# Exploring a minibinder for 5-hydroxyisourate hydrolase

The target is bacterial 5-hydroxyisourate hydrolase: MISTHVLDVSIGRPAPGMRVTASRVEDTRRSTIAADVTDSEGRVRELVPDMALVGGGVFELTFETGTYFSARGVTHFHPRVTVTIEVADPSQHYHVPVLVSPFGYTTYRGS

The starting design is an 81-residue minibinder: GLSAAERRRRERLVEEGAERLERRLPGDDASEDEVLRRVAELAPEHLEELREELGDEAQVAFVQFQAKMQVILERRARRRQ

Folding the sequences together gives this model.
């Protein structure tokens, strides 16, 4: 299962209302398999369910950060942020926090 | 652009901020929610410090600080696994 949590570290708050999509990547082909919006705590608790991870592989998580900052009137650099992850064991939980600011971001495998 | 001395000052402020962040994060037994809440409290404080010390260069410094924050958070996450 893939979950995410988005924080806006420039203001020290969750980033609610951010669109997030997940795509499976095979060679040069990319197919969107999930889309959701972060909740009031900046979370998508189940972005990609276990059965959508079967077979493992490479996934791209796309965060519509530009739309988020534009709605707040904030000048920003990235129109969106894409985080590529490899799912070697599809039975594991992959939590992907993303800490955004107008001109940078941080991501890592969370717990 | 910046002089060599100005770049070293920026780098020092970024390193000091990252070290301060790491010291003020909760212990290894804290949940990730607790860690991220603390990051959310501390990161804007450091941004304000960078603005006061560096003016127009604060944004570049904050991006550099975020890169160090990533290393800190990755290390902590690895220890919990």
């Amino acid at each position: 299962m893939i979950s995410t949590h988005v924080l806006d570290v420039s203001i020290g708050r969750p980033a609610p209302g951010m669109r997030v999509t997940a795509s499976r990547v095979e060679d040069t082909r990319r197919s969107t398999i999930a889309a959701d919006v972060t909740d009031s705590e900046g979370r998508v608790r189940e972005l990609v369910p276990d059965m959508a991870l079967v077979g493992g592989g490479v996934f791209e998580l796309t965060f519509e950060t530009g739309t988020y900052f534009s709605a707040r009137g904030v000048t920003h650099f990235h129109p969106r942020v894409t985080v590529t992850i490899e799912v070697a064991d599809p039975s594991q939980h992959y939590h992907v926090p993303v800490l955004v600011s107008p001109f940078g971001y941080t991501t890592y495998r969370g717990s | 652009g910046l002089s060599a001395a100005e770049r070293r000052r920026r780098e020092r402020l970024v390193e000091e901020g990252a070290e301060r962040l790491e010291r003020r994060l909760p212990g290894d037994d804290a949940s990730e929610d607790e860690v991220l809440r603390r990051v959310a409290e501390l990161a804007p404080e450091h941004l304000e410090e960078l603005r006061e010390e560096l003016g127009d260069e604060a944004q570049v410094a904050f991006v550099q600080f975020q890169a160090k924050m990533q290393v800190i958070l990755e290390r902590r996450a690895r220890r919990r696994q």

The site on the target combines strand residues, including Leu7, Gly12, Pro97, Leu99, Ser101 and Thr106, with loop residues such as Val9 to Ile11, Phe103 and Tyr108 to Ser111. The binder meets it with its second and third helices. All structures and binding outcomes here come from computer predictions, with nothing measured.

Each step makes one substitution in the parent sequence, the best design so far. Only a predicted gain is carried forward.

## M69I

The binder's Met69, in helix 3, rests against the target's Leu99. Can isoleucine, also hydrophobic, do the same job?

The result is a predicted loss. Ile69 only grazes Leu99, and the binder's Leu36 loses touch with that residue. A shorter, branched side chain probably lacks methionine's flexible reach.

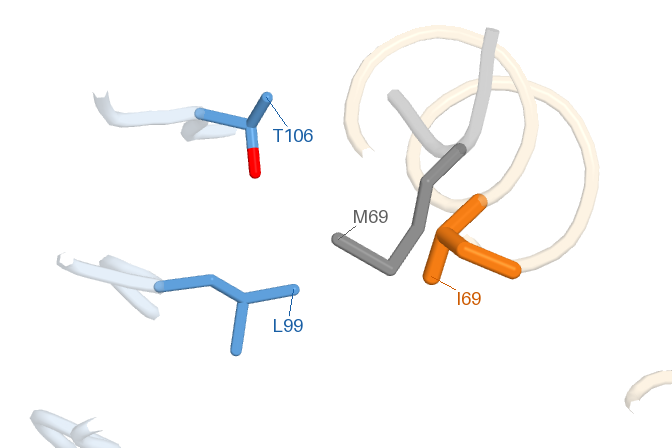
M69I is shown beside the target's Leu99 and Thr106, with the old side chain in gray, the new one in orange and target residues in blue. Throughout, dashed lines are the polar contacts of just the one model drawn; some don't hold up in repeat predictions, and the text doesn't count them.

## F62Y

Phe62, in the binder's helix 3, lies against the target's Val9 and Ser101. What does adding a hydroxyl to its ring do?

It brings a predicted loss. The complex cannot be modelled reliably, so the cause is uncertain, but the hydroxyl may lack room or a hydrogen-bonding partner.

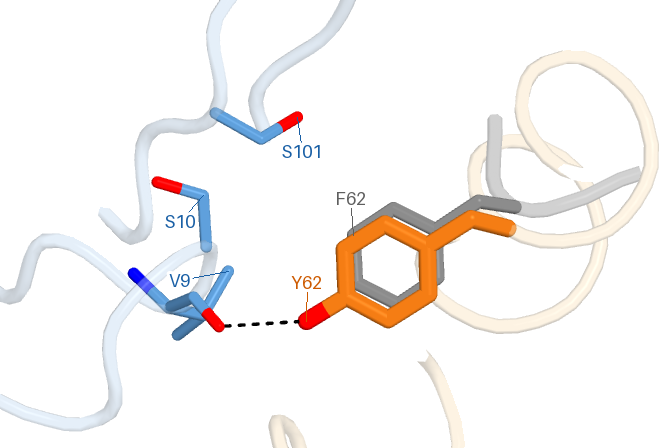
F62Y is shown with the target's Val9, Ser10 and Ser101.

## Q59M

In helix 3, the binder's Gln59 touches the target's Phe103. How does methionine fare next to that aromatic ring?

The prediction is a loss, with no dependable placement of the binder. Methionine often pairs well with aromatic rings, but greater hydrophobicity alone does not appear to help here.

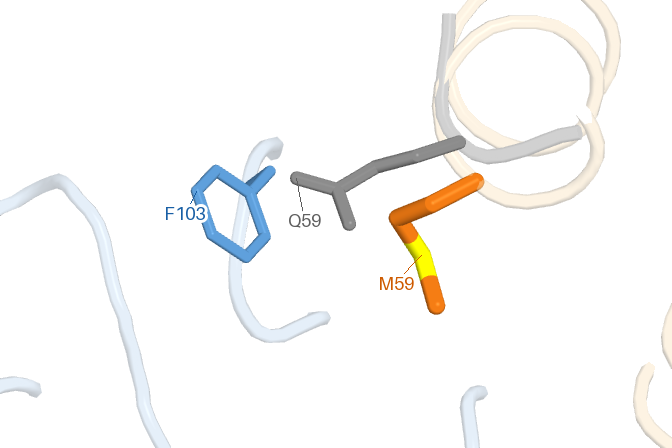
Q59M is shown near the target's Phe103.

## E74D

The binder's Glu74, in helix 3, leans on the target's Tyr108. Does it matter if the acid is one carbon shorter?

It does, giving a predicted loss. Asp74 keeps the charge but scarcely reaches Tyr108, which suggests that glutamate's length is useful.

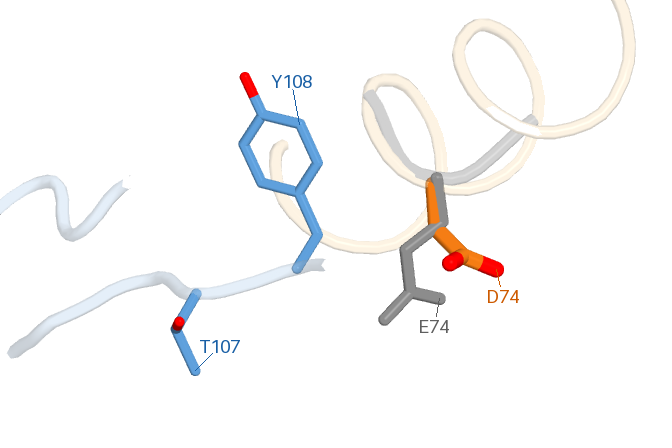
E74D is shown with the target's Thr107 and Tyr108.

## V39R

Val39, in the binder's helix 2, only brushes the target's Val9 and Leu99. What happens when long, positively charged arginine takes its place?

A large predicted loss follows, and the binding arrangement becomes uncertain. The likely problem is a bulky, charged group among hydrophobic neighbors that cannot compensate for its lost contact with water.

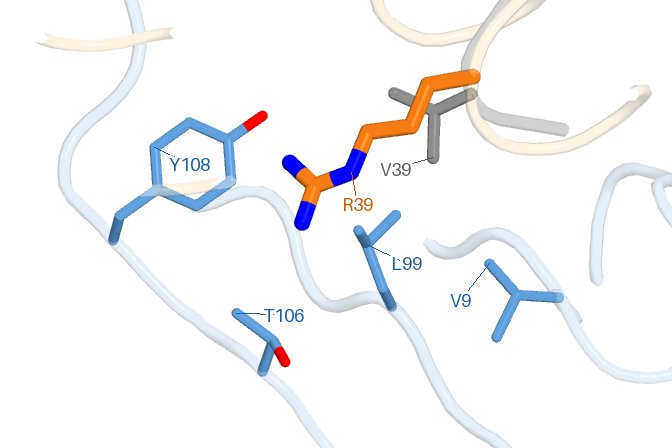
V39R is shown with the target's Val9, Leu99, Thr106 and Tyr108.

## L36V

From helix 2, the binder's Leu36 nestles against the target's Leu7, Pro97 and Leu99. Is the smaller valine enough?

Predicted binding is about unchanged, so leucine stays. Val36 retains only Leu7, but the binder's Ala40 now meets Leu7 too, and its Ala43 meets the target's Val9. These new contacts may offset the missing ones.

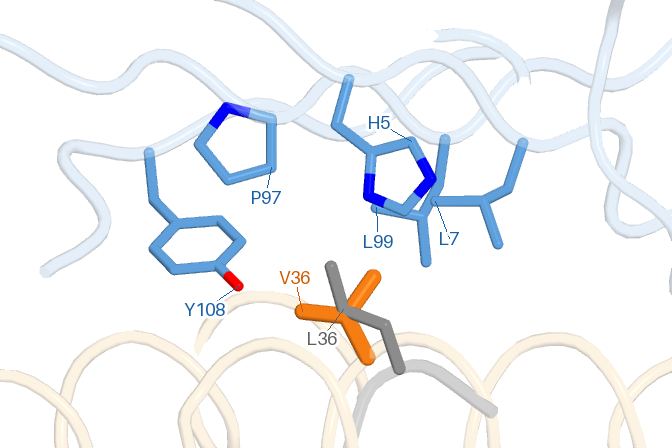
L36V is shown with the target's His5, Leu7, Pro97, Leu99 and Tyr108.

## L47Y

Leu47, further along the binder's helix 2, sits against the target's Ser10. How does tyrosine, larger and able to hydrogen-bond, compare?

This step ends in a predicted loss. Tyr47 makes no consistent contact with the target, and added contacts elsewhere do not make up the difference. The rigid ring may be unable to settle where leucine does.

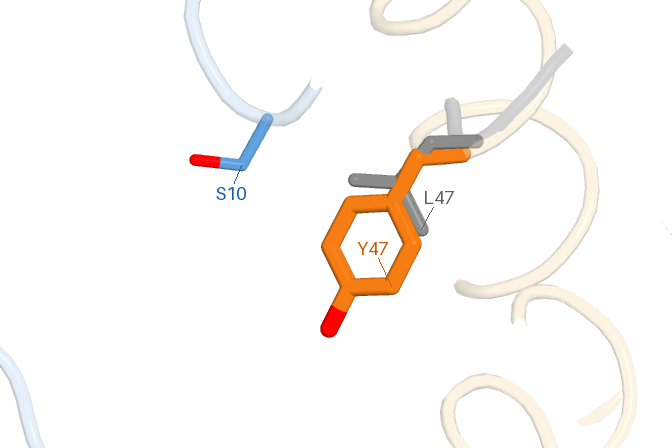
L47Y is shown near the target's Ser10.

## E32W

The binder's Glu32, in helix 2, hydrogen-bonds to the target's Tyr108 and the backbone of Ser111, and lies against Gly110. Can tryptophan's broad ring stand in for it?

The predicted loss is large, and no trustworthy complex emerges. Tryptophan lacks the carboxylate that accepts hydrogen bonds, and its bulk may also crowd the target's loop.

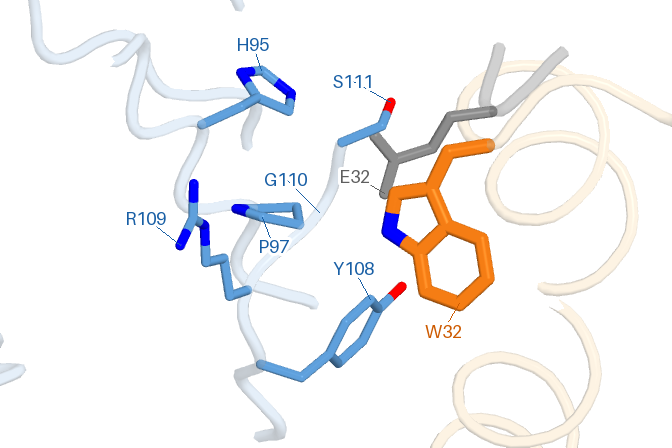
E32W is shown with the target's His95, Pro97 and Tyr108 to Ser111.

## V39L

The binder's Val39 is still only in light contact with the target's Val9 and Leu99. What does a somewhat longer hydrophobic side chain offer?

Predicted binding holds level, and valine remains. Leu39 sits properly against Leu99, but the binder's Met69 loses that contact, so one may simply replace the other. Given the arginine result, the position seems to tolerate modest growth if it stays nonpolar.

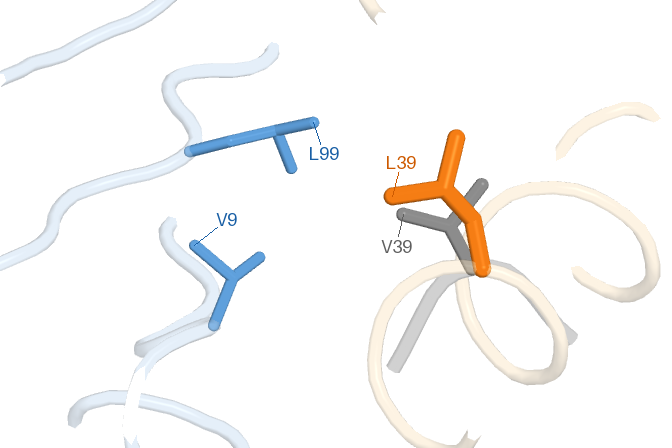
V39L is shown with the target's Val9 and Leu99.

## E74I

The binder's Glu74 meets the target's Tyr108 through side-chain packing. Would isoleucine suit that ring?

It yields a predicted loss, without a reliable structure to inspect. Both aspartate and isoleucine are shorter than glutamate and less favorable in a helix, so reach or helix stability could explain both results.

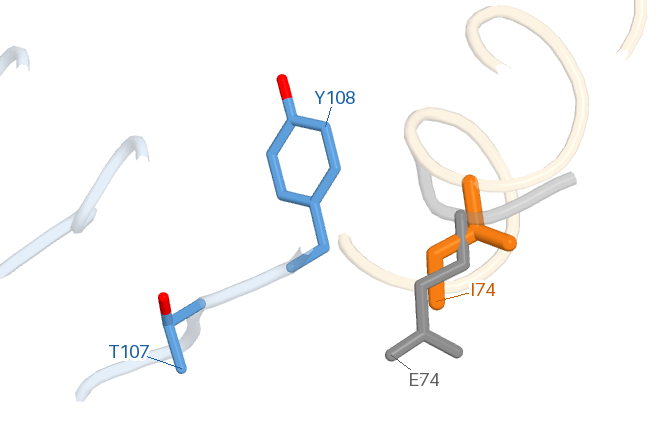
E74I is shown with the target's Thr107 and Tyr108.

## H46L

His46, in the binder's helix 2, has no lasting contact with the target. What comes of replacing it with helix-friendly leucine?

A loss is predicted, and the binder's position becomes unclear. Interface contacts do not explain this, though an effect on the binder's own fold is possible.

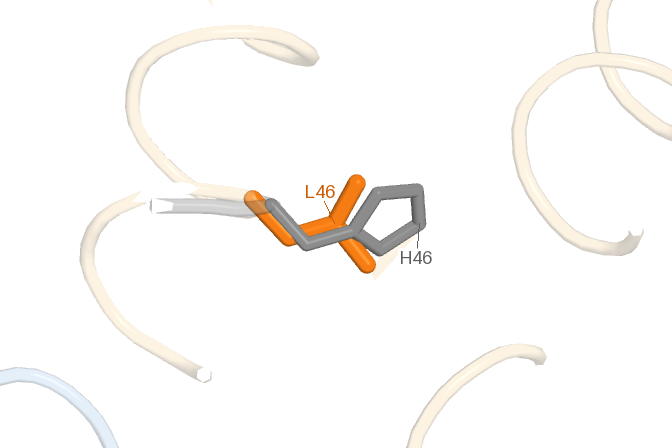
H46L is shown with no target residue near enough to be drawn.

## Q59V

The binder's Gln59 borders the target's Phe103. How does compact, branched valine do there?

This is another predicted loss, with too uncertain a complex to read contacts from. Valine and methionine differ in size and shape but are both nonpolar, hinting that the position prefers a polar group.

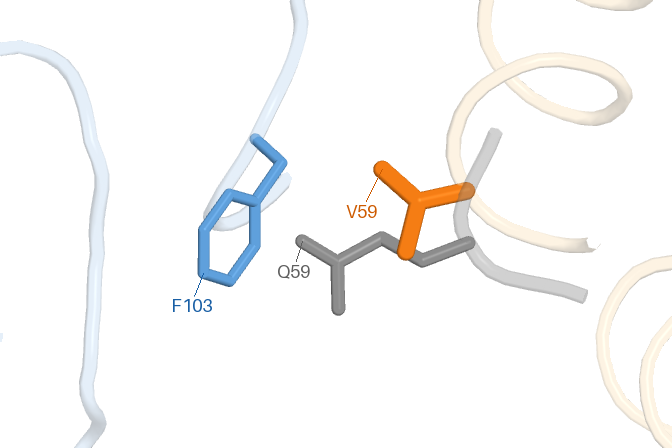
Q59V is shown near the target's Phe103.

## Q59D

Aspartate would put a short, negatively charged side chain where the binder's Gln59 touches the target's Phe103. What is the effect?

The answer is a predicted gain, and Q59D enters the parent sequence. Asp59 still touches Phe103, while the binder's Met69 slips from the target's Leu99, so contacts do not account for the improvement. Aspartate often stabilizes the first turn of a helix and may do so for helix 3, which the two nonpolar replacements would do less well.

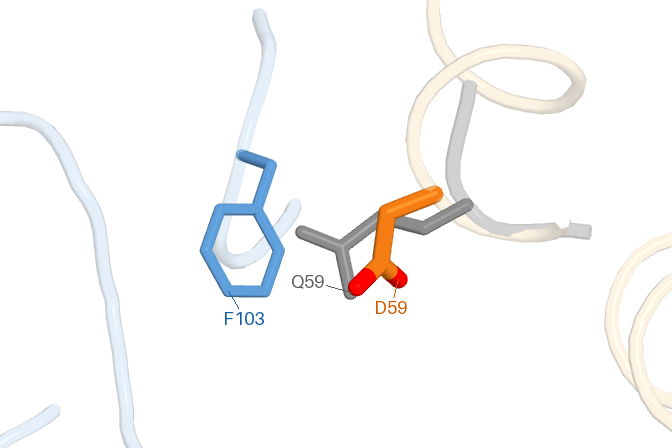
Q59D is shown near the target's Phe103.

## A40D

In the parent sequence, now carrying Asp59, Ala40 of helix 2 lies against the target's Gly12. How does aspartate fare at this position?

It causes a large predicted loss. Asp40 touches the target's Leu7 as well as Gly12, but forms no salt bridge, and the binder's Pro44 loses its contact with Gly12. An unpaired charge pressed against a leucine probably costs more than the extra contact returns.

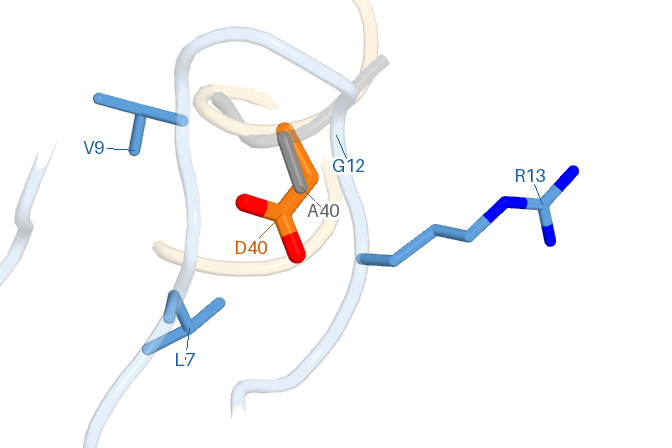
A40D is shown with the target's Leu7, Val9, Gly12 and Arg13.

## P44A

The binder's Pro44, within helix 2, rests on the target's Ile11 and Gly12. What changes when alanine replaces its ring?

The predicted gain is large, and P44A joins Q59D in the parent sequence. Ala44 gives up Gly12, keeps Ile11 and forms a backbone-to-backbone hydrogen bond with the target's Val9. Proline has no backbone NH to donate, so freeing that group is the likely key. Elsewhere, the binder's Glu32 gains a further hydrogen bond to the target's Ser111, and Leu36 reaches the target's Tyr108.

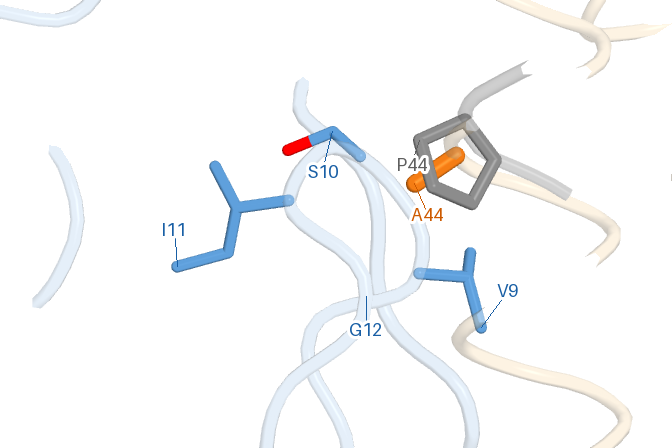
P44A is shown with the target's Val9, Ser10, Ile11 and Gly12.

## E32M

The binder's Glu32 now hydrogen-bonds to the target's Tyr108 and Ser111 while lying against Gly110. Can methionine, similar in length, take over?

The outcome is a predicted loss, so glutamate stays. Met32 keeps the Gly110 contact but none of the hydrogen bonds. Together with the tryptophan result, this suggests that the loop needs the carboxylate and that filling the space is insufficient.

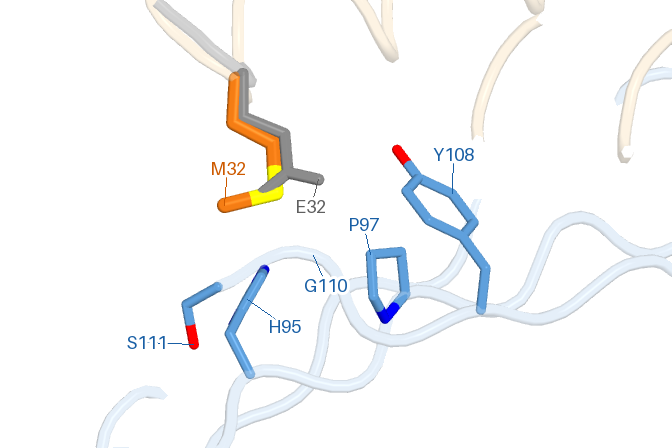
E32M is shown with the target's His95, Pro97, Tyr108, Gly110 and Ser111.

## The final design and what the target favors

The best design carries P44A/Q59D, a large predicted gain over the start, and its interface is modelled with confidence: GLSAAERRRRERLVEEGAERLERRLPGDDASEDEVLRRVAELAAEHLEELREELGDEADVAFVQFQAKMQVILERRARRRQ

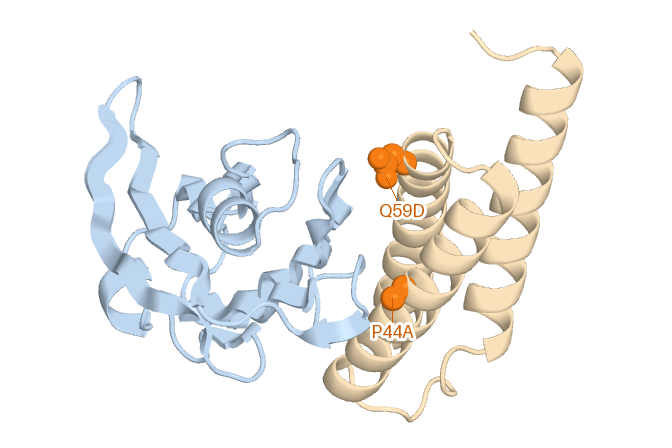
The whole final complex is shown with the target in pale blue, the binder in pale orange and the side chains that differ from the start as orange spheres.

Along the binder's helix 2, the predictions favor alanine over proline at 44, apparently because its backbone can bond to the target's Val9. They favor glutamate at 32 for hydrogen bonds to the target's Tyr108 and Ser111, a small uncharged residue at 40 against Leu7 and Gly12, and leucine over tyrosine at 47 beside Ser10. Positions 36 and 39, near the target's Leu99, accept either valine or leucine.

Along helix 3, they favor aspartate at 59 beside the target's Phe103, phenylalanine at 62 against Val9 and Ser101, and methionine at 69 to reach Leu99. Glutamate is preferred at 74, although its contact with Tyr108 is not evident in the final complex.

Other polar contacts appear in both the starting and final models but are untested by substitution. The binder's Asp33 forms a salt bridge with the target's Arg43, Gln66 hydrogen-bonds to the target's Leu99, Ser101 and Thr106, and Gln70 bonds to the backbone of the target's Thr107.

The predictions argue most strongly against arginine at 39, aspartate at 40 and tryptophan at 32. They also discourage hydrophobic replacements at 32, 46, 59 and 74. This target appears to favor a close, uncharged fit over its hydrophobic patch, with well-placed hydrogen bonds to the loops around it.